Notes on a three-helix minibinder for a TraR/DksA family protein

The target was a TraR/DksA family transcriptional regulator from an Anaerolineae bacterium, possibly one domain of it. No binding was measured in this work: the structures and the effects described here are all output of a structure prediction model.

Target sequence: MNLAETLRFRHLLERERERARRQIARPLPTAMTSPQADALDCAADLSLWTIAQATHLAARRRLAQVEMALARLETGAYGICQRCGEPIDVARLEVLPAATLCVDCQRRVEREES

Starting binder sequence: NPEEERLKFEKAREELMELIAFLMDEAAGKPELYEELSKLMAEAKEAETREELMAAISKAEELAKKVYP

Folding the sequences together gives this model.
Amino acid sequence: MNLAETLRFRHLLERERERARRQIARPLPTAMTSPQADALDCAADLSLWTIAQATHLAARRRLAQVEMALARLETGAYGICQRCGEPIDVARLEVLPAATLCVDCQRRVEREES
Amino acid sequence: NPEEERLKFEKAREELMELIAFLMDEAAGKPELYEELSKLMAEAKEAETREELMAAISKAEELAKKVYP
Repeated sequence: MNLAETLRFRHLLERERERARRQIARPLPTAMTSPQADALDCAADLSLWTIAQATHLAARRRLAQVEMALARLETGAYGICQRCGEPIDVARLEVLPAATLCVDCQRRVEREES
Repeated sequence: NPEEERLKFEKAREELMELIAFLMDEAAGKPELYEELSKLMAEAKEAETREELMAAISKAEELAKKVYP
């Protein structure tokens, strides 16, 4: 992978890292102290809190993936499938810069984790 | 109080839109789900009443379960 590609993927990964960090740092609604609250207004707040919790957890997972990808970029291991050792298509990396598996291995893992 | 209620509405809509955007990123590999979330984003942007916003929030929660099964 040439220097220009390396710099481009580093910038993409740094943007993804910042995005994930902002999502993790986002305050959750504090007004949601009890699901049994007396007002119907709390139902909307509870739903937003529930979605926010799910996205928060996903953001933590994404941050871990991005941090690993940045570390691999620095060691020259970026873009190599962690399961089969083959290069990951650049087109895949352009869409999913933190990808650790090629398309085939990703499909295998998704079947095994079902 | 009307100004405070309007700001609360706008804040909730902004929060919903940020959550939908994140869900859309998570659904990038699932075109049908991504399209549903994109339509929901438009609904959230156009929501002008409490009922419209609450309906969009409820749909977002339903779609989030599909994003994270």

The site posed a mixed chemical problem. Along the target's helices ran a shallow, mostly nonpolar strip, L48, I51, A52, T55 and A58, built largely from small side chains. Target arginines R19, R26 and R62 bordered it, while acidic D41 and D45 lay toward another edge. A binder therefore had to cover grease and answer charges of both signs. The starting design, a 69-residue minibinder, used helix 1 and helix 3. Its L16, L19, F22 and L23 covered the strip, its E18, D25 and E26 faced the arginines, and its R50 faced target D41. Each round below was compared with the template, the best design so far.

Round 1. The substitution was E to H at position 61, on helix 3. E61 had hydrogen-bonded to target S47 and rested on S47 and I51. The change was predicted to be neutral, and the template stayed as it was. H61 lay against target T50 and I51 instead, so new ring contacts may have offset the lost hydrogen bond.

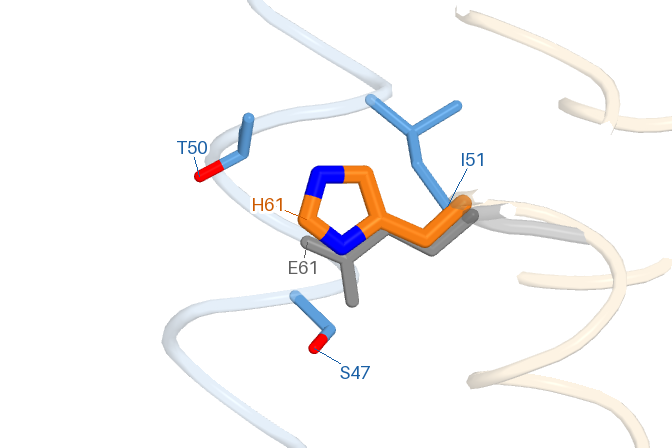
Close-up of E to H at position 61 near target S47, T50 and I51, with the old side chain gray, the new one orange and the target's residues blue. Here and below, any dashes link polar atoms that lie close in one sampled model; the discussion ignores those that don't recur across predictions.

Round 2. Two substitutions were made together: F to P at position 22, on helix 1, and I to Y at position 57, on helix 3. F22 had covered target Q23 and T55, and I57 had touched target L48. The pair was a poorer predicted binder and was dropped. The model placed neither new side chain reliably. Proline tends to disrupt a helix, which may have contributed, but the two changes were not separated.

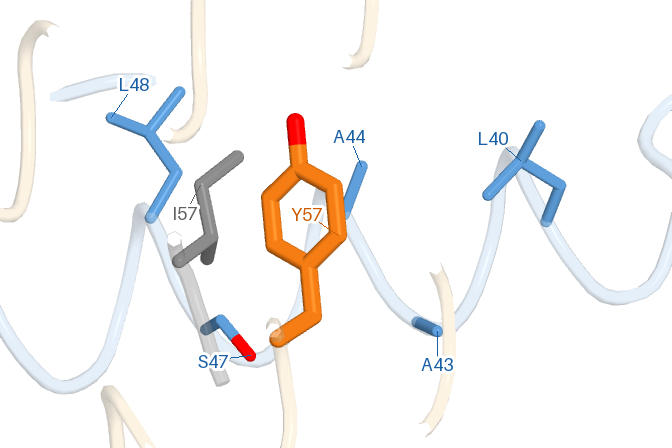
Close-up of I to Y at position 57, with target L40, A43, A44, S47 and L48.

Round 3. E to P at position 26, near the end of helix 1, replaced a residue that had formed a salt bridge with target R62. Made alone, this substitution was predicted to be deleterious, and the template was kept. The position of P26 could not be trusted, but proline carries no charge to pair with an arginine and fits poorly within a helix; either could explain the loss.

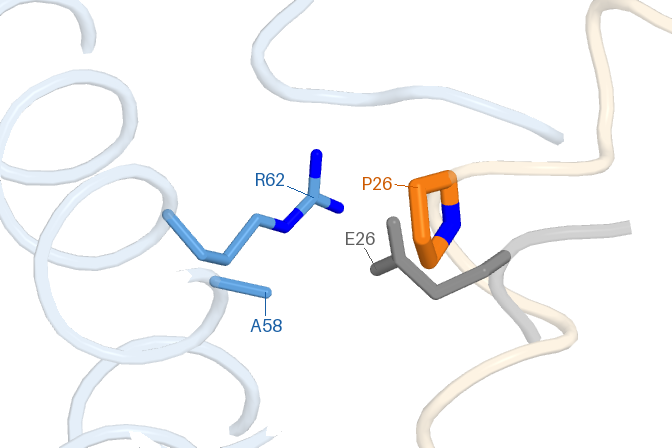
Close-up of E to P at position 26, with target A58 and R62.

Round 4. On helix 3, R to F at position 50 was combined with E to Q at position 61. R50 had formed a salt bridge with target D41; E61 had hydrogen-bonded to target S47. The result was a poorer predicted binder, so neither change was carried forward. No dependable contacts were modelled for the new residues. Losing the positive charge opposite D41 is a plausible cause, though the pair leaves it unproven.

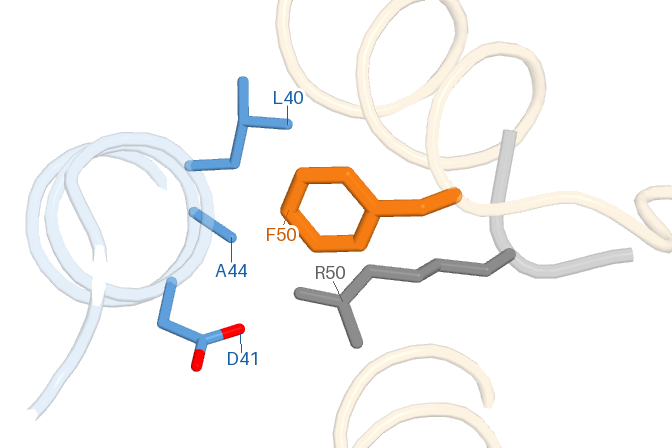
Close-up of R to F at position 50, with target L40, D41 and A44.

Round 5. M to F at position 54, on helix 3, changed a side chain that had touched only target A44. The substitution was predicted to be beneficial and became part of the template. F54 reached target L40 and D41 as well as A44, and the wider nonpolar contact of its ring probably helped.

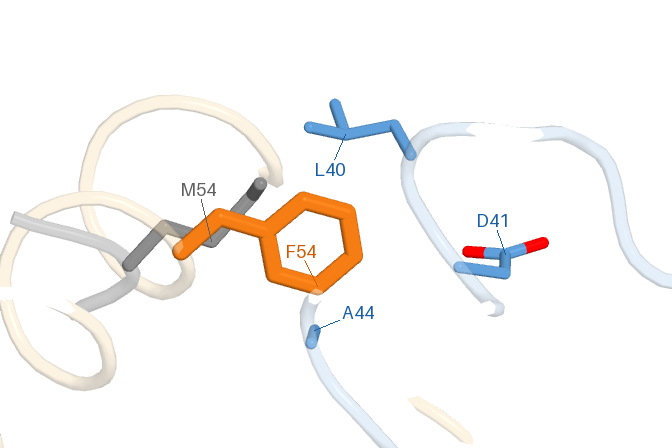
Close-up of M to F at position 54, with target L40, D41 and A44.

Round 6. Both F22, on helix 1, and the new F54 were changed to L. In the template F22 lay on target Q23 and T55, and F54 on L40, D41 and A44. Together the substitutions were predicted to be neutral, and the template did not change. L22 touched target Q23, R26 and T55, while L54 kept L40 and A44. Leucine is still sizeable and nonpolar, which may be why so little was lost.

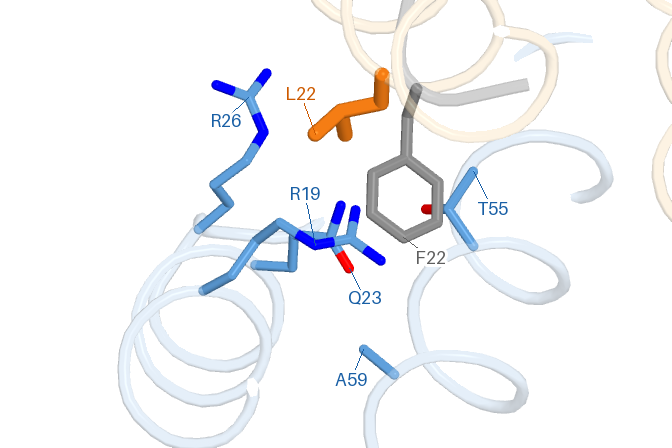
Close-up of F to L at position 22, with target R19, Q23, R26, T55 and A59.

Round 7. L to D at position 19, on helix 1, was paired with A to L at position 64, on helix 3. L19 had covered target L48, I51 and A52; A64 had made only marginal contact with I51. The pair was a better predicted binder and became the new template. D19 formed a salt bridge with target R26 and hydrogen bonds to Q23 and T55, and L64 settled on I51. Added charge pairing and added nonpolar cover are both reasonable explanations, and their shares are unknown.

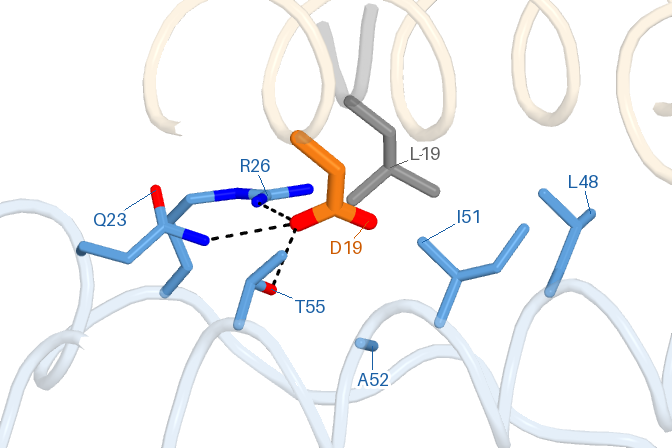
Close-up of L to D at position 19, with target Q23, R26, L48, I51, A52 and T55.

Round 8. N to S at position 1 altered the loose start of the chain, where N1 had no lasting contact with the target. It was predicted to be neutral, and the template stood. S1 found no lasting contact either, as might be expected of one small polar residue replacing another away from the interface.

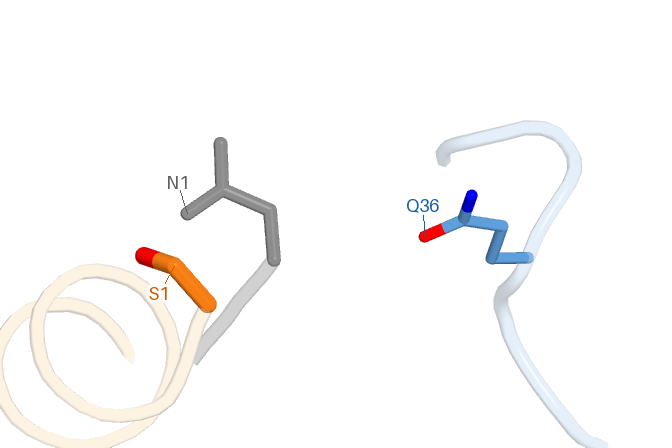
Close-up of N to S at position 1, with target Q36.

Round 9. Two helix 1 substitutions were tried: E to G at position 5, where E5 had no stable target contact, and L to M at position 23, where L23 had rested on target T55. The template was retained, since the pair was predicted to be neutral. G5 made no contact, and M23 only grazed target I51 and T55. Methionine is nonpolar and close to leucine in size, which may explain the small effect.

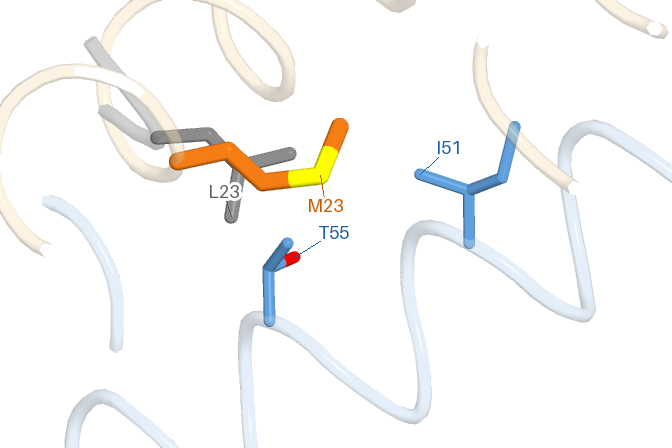
Close-up of L to M at position 23, with target I51 and T55.

Round 10. At position 28, in the loop after helix 1, A was changed to I. A28 had made slight contact with target V95 and L96. This too was predicted to be neutral, leaving the template in place. I28 kept only a slight contact with V95, so its extra bulk apparently gained no useful surface.

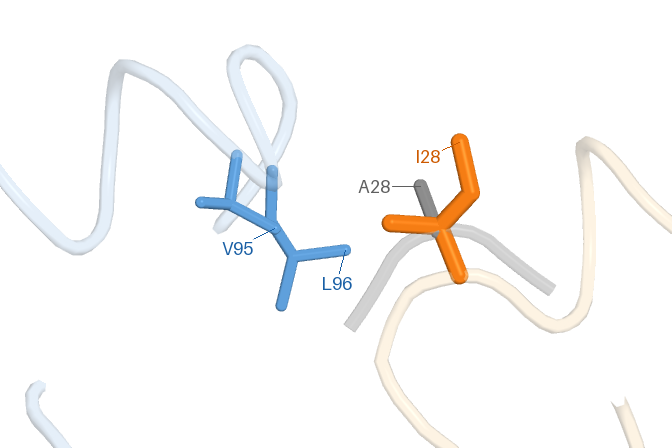
Close-up of A to I at position 28, with target V95 and L96.

Round 11. On helix 1, A to R at position 12 was joined by E to G at position 18. A12 had just reached target L48; E18 had formed a salt bridge with target R26. The combination was predicted to be neutral and was not adopted. R12 formed salt bridges with target D41 and D45, whereas G18 lost the bridge to R26. A charge gained at one edge may have balanced a charge lost at the other.

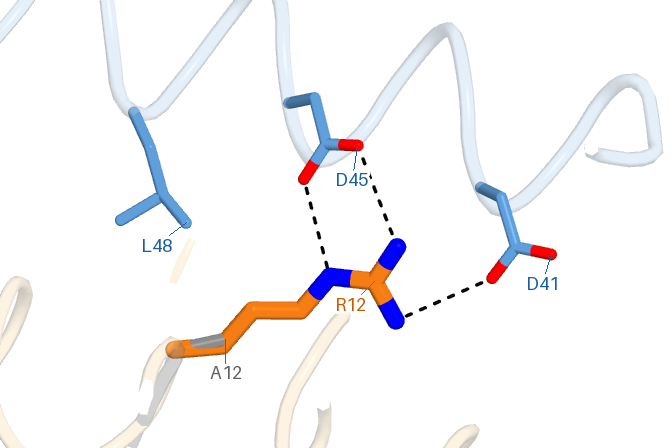
Close-up of A to R at position 12, with target D41, D45 and L48.

Round 12. D to E at position 19 was combined with L to I at position 64. D19 had bridged target R26 and hydrogen-bonded to Q23 and T55, and L64 had rested on I51. Predicted binding was about level, so the template remained. E19 kept all those polar contacts, and I64 touched target I51 and A54. Each change preserved the character of its side chain, acidic or aliphatic, which fits the result.

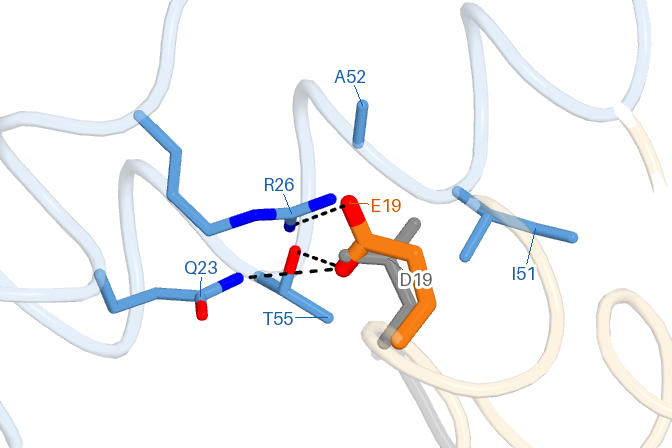
Close-up of D to E at position 19, with target Q23, R26, I51, A52 and T55.

Round 13. Position 19 was changed again, D to W, alongside A to G at position 28. D19 had its polar contacts with target Q23, R26 and T55; A28 had only light contact with V95 and L96. The pair was a far poorer predicted binder and was rejected. W19 touched more target residues, R26, P29, L48, I51, A52 and T55, but lost the salt bridge and hydrogen bonds. That loss of polar pairing may have outweighed the added contact, although G28 could also have contributed.

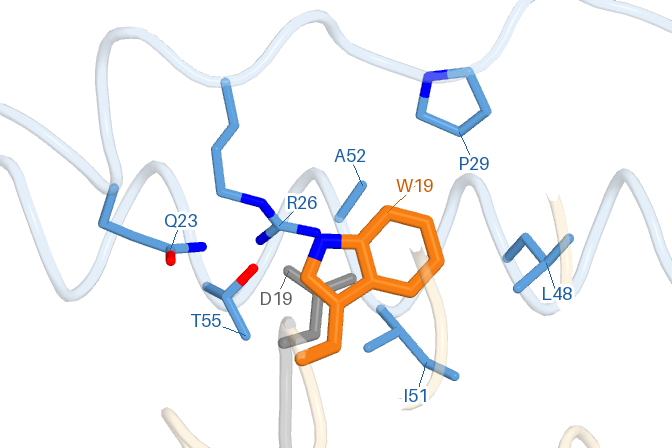
Close-up of D to W at position 19, with target Q23, R26, P29, L48, I51, A52 and T55.

Round 14. D to N at position 25, on helix 1, accompanied L to Y at position 64. D25 had formed a salt bridge with target R19, and L64 had covered I51. Together they were predicted to be neutral, and the template was unchanged. N25 still touched R19 without the bridge, while Y64 spread over target T50, I51 and A54. The larger ring may have compensated for the missing charge, or that charge may have mattered little.

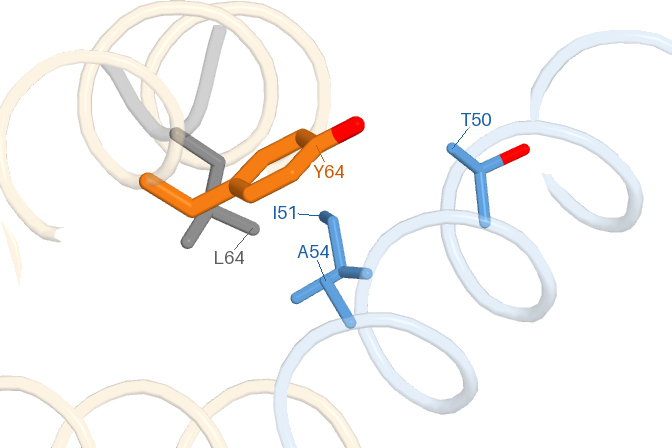
Close-up of L to Y at position 64, with target T50, I51 and A54.

Round 15. E to H at position 4 and F to V at position 22 were both on helix 1. E4 had no steady contact, whereas F22 lay against target R19, Q23, A58 and A59. This was a far poorer predicted binder, and the template was kept. H4 remained without contact; V22 held only target Q23 and T55. Valine's smaller side chain probably covered too little, though the pairing leaves some doubt.

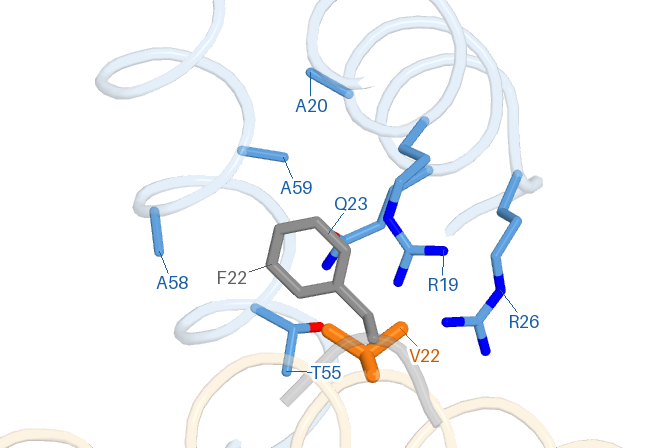
Close-up of F to V at position 22, with target R19, A20, Q23, R26, T55, A58 and A59.

Round 16. E to Y at position 5 was tried with F to L at position 54. E5 had no stable contact, and F54 had covered target L40, A43 and A44. The template held its place, the pair being predicted to be neutral. Y5 also lacked a stable contact, and L54 retained only A44. Leucine at least kept the position nonpolar, which may have limited the cost.

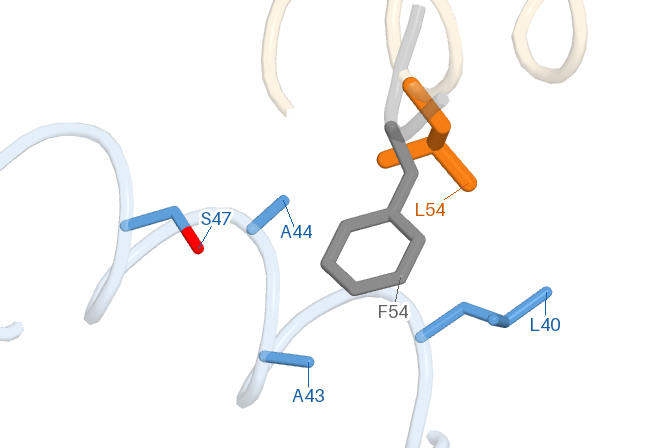
Close-up of F to L at position 54, with target L40, A43, A44 and S47.

Round 17. D to G at position 25 came with S to K at position 58, on helix 3. D25 had formed a salt bridge with target R19; S58 had no steady contact. The pair was predicted to be beneficial and was carried into the template. Yet G25 only brushed R19, and K58 only brushed target S47. These contacts do not explain the gain, and neither substitution can be credited alone.

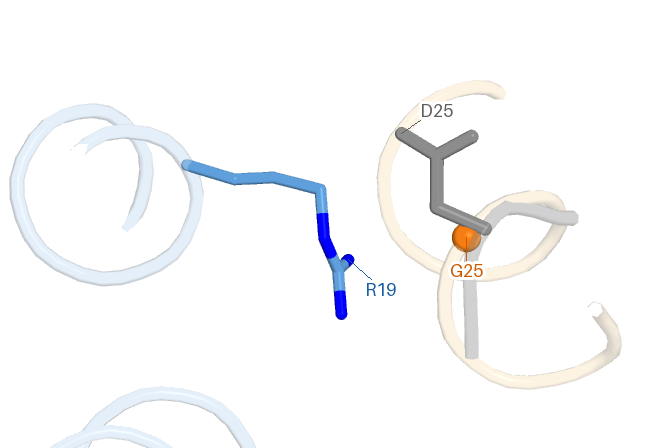
Close-up of D to G at position 25, with target R19.

Round 18. L to Y at position 16, on helix 1, was combined with R to A at position 50, on helix 3. L16 had lightly touched target L48 and I51; R50 had bridged D38 and D41 and covered L40. The pair was a poorer predicted binder, so the template was left alone. Y16 lay on I51, but A50 had no steady contact. Loss of the arginine's charge beside two acids is a likely cause, not an isolated one.

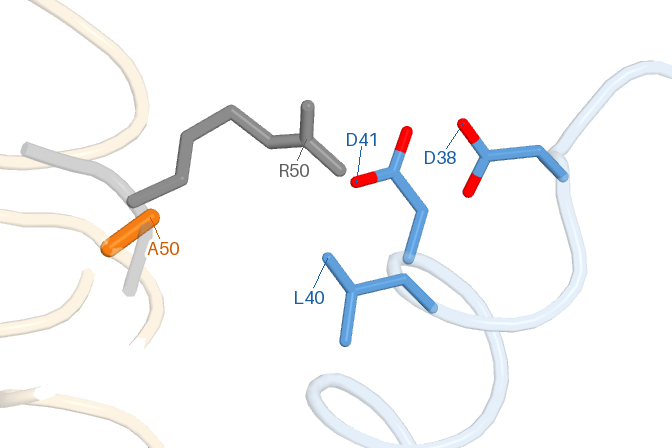
Close-up of R to A at position 50, with target D38, L40 and D41.

The template from round 17 was therefore the overall best, a far better predicted binder than the starting design. It carried F54, D19, L64, G25 and K58.

Final binder sequence: NPEEERLKFEKAREELMEDIAFLMGEAAGKPELYEELSKLMAEAKEAETREELFAAIKKAEELLKKVYP

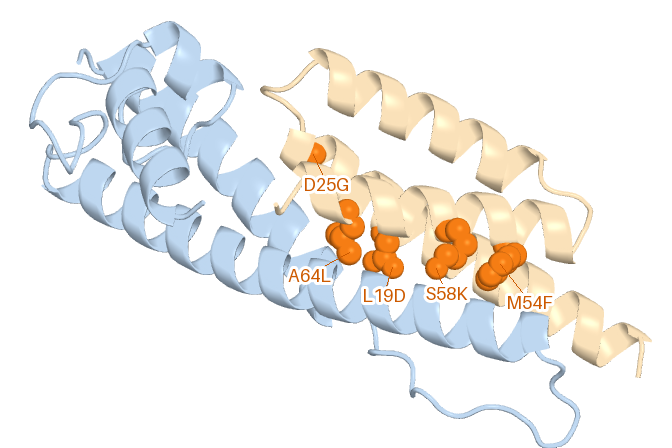
The whole final complex, with the target pale blue, the binder pale orange and the side chains that differ from the start shown as orange spheres.

For this target, the predictions favored a binder that covers the nonpolar strip and matches the charges at its edges. Position 22 appeared to need a large nonpolar side chain: F served well and L was tolerated in a pair, but the pair containing V fared far worse. At position 54, F improved on M by itself, and L was tolerated in two pairs. Position 64 accepted L, I or Y over target I51.

Among the charged positions, 19 favored an acid near target R26, with D and E about equal in the pairs tried and W in a far poorer one. E26 faced target R62, and its replacement by P alone was deleterious. R50 suited target D38 and D41; both pairs that removed it were poorer. An acid at position 25 seemed dispensable, since N was tolerated and G arrived in a beneficial pair. Position 61 accepted H in place of E.

The predictions advised against proline within helix 1, against giving up the positive charge at position 50, and against judging a substitution by contact alone, as W19 showed. Changes at positions 1, 5 and 28 mostly had little predicted effect, so effort looked better spent on the two helix faces that meet the target.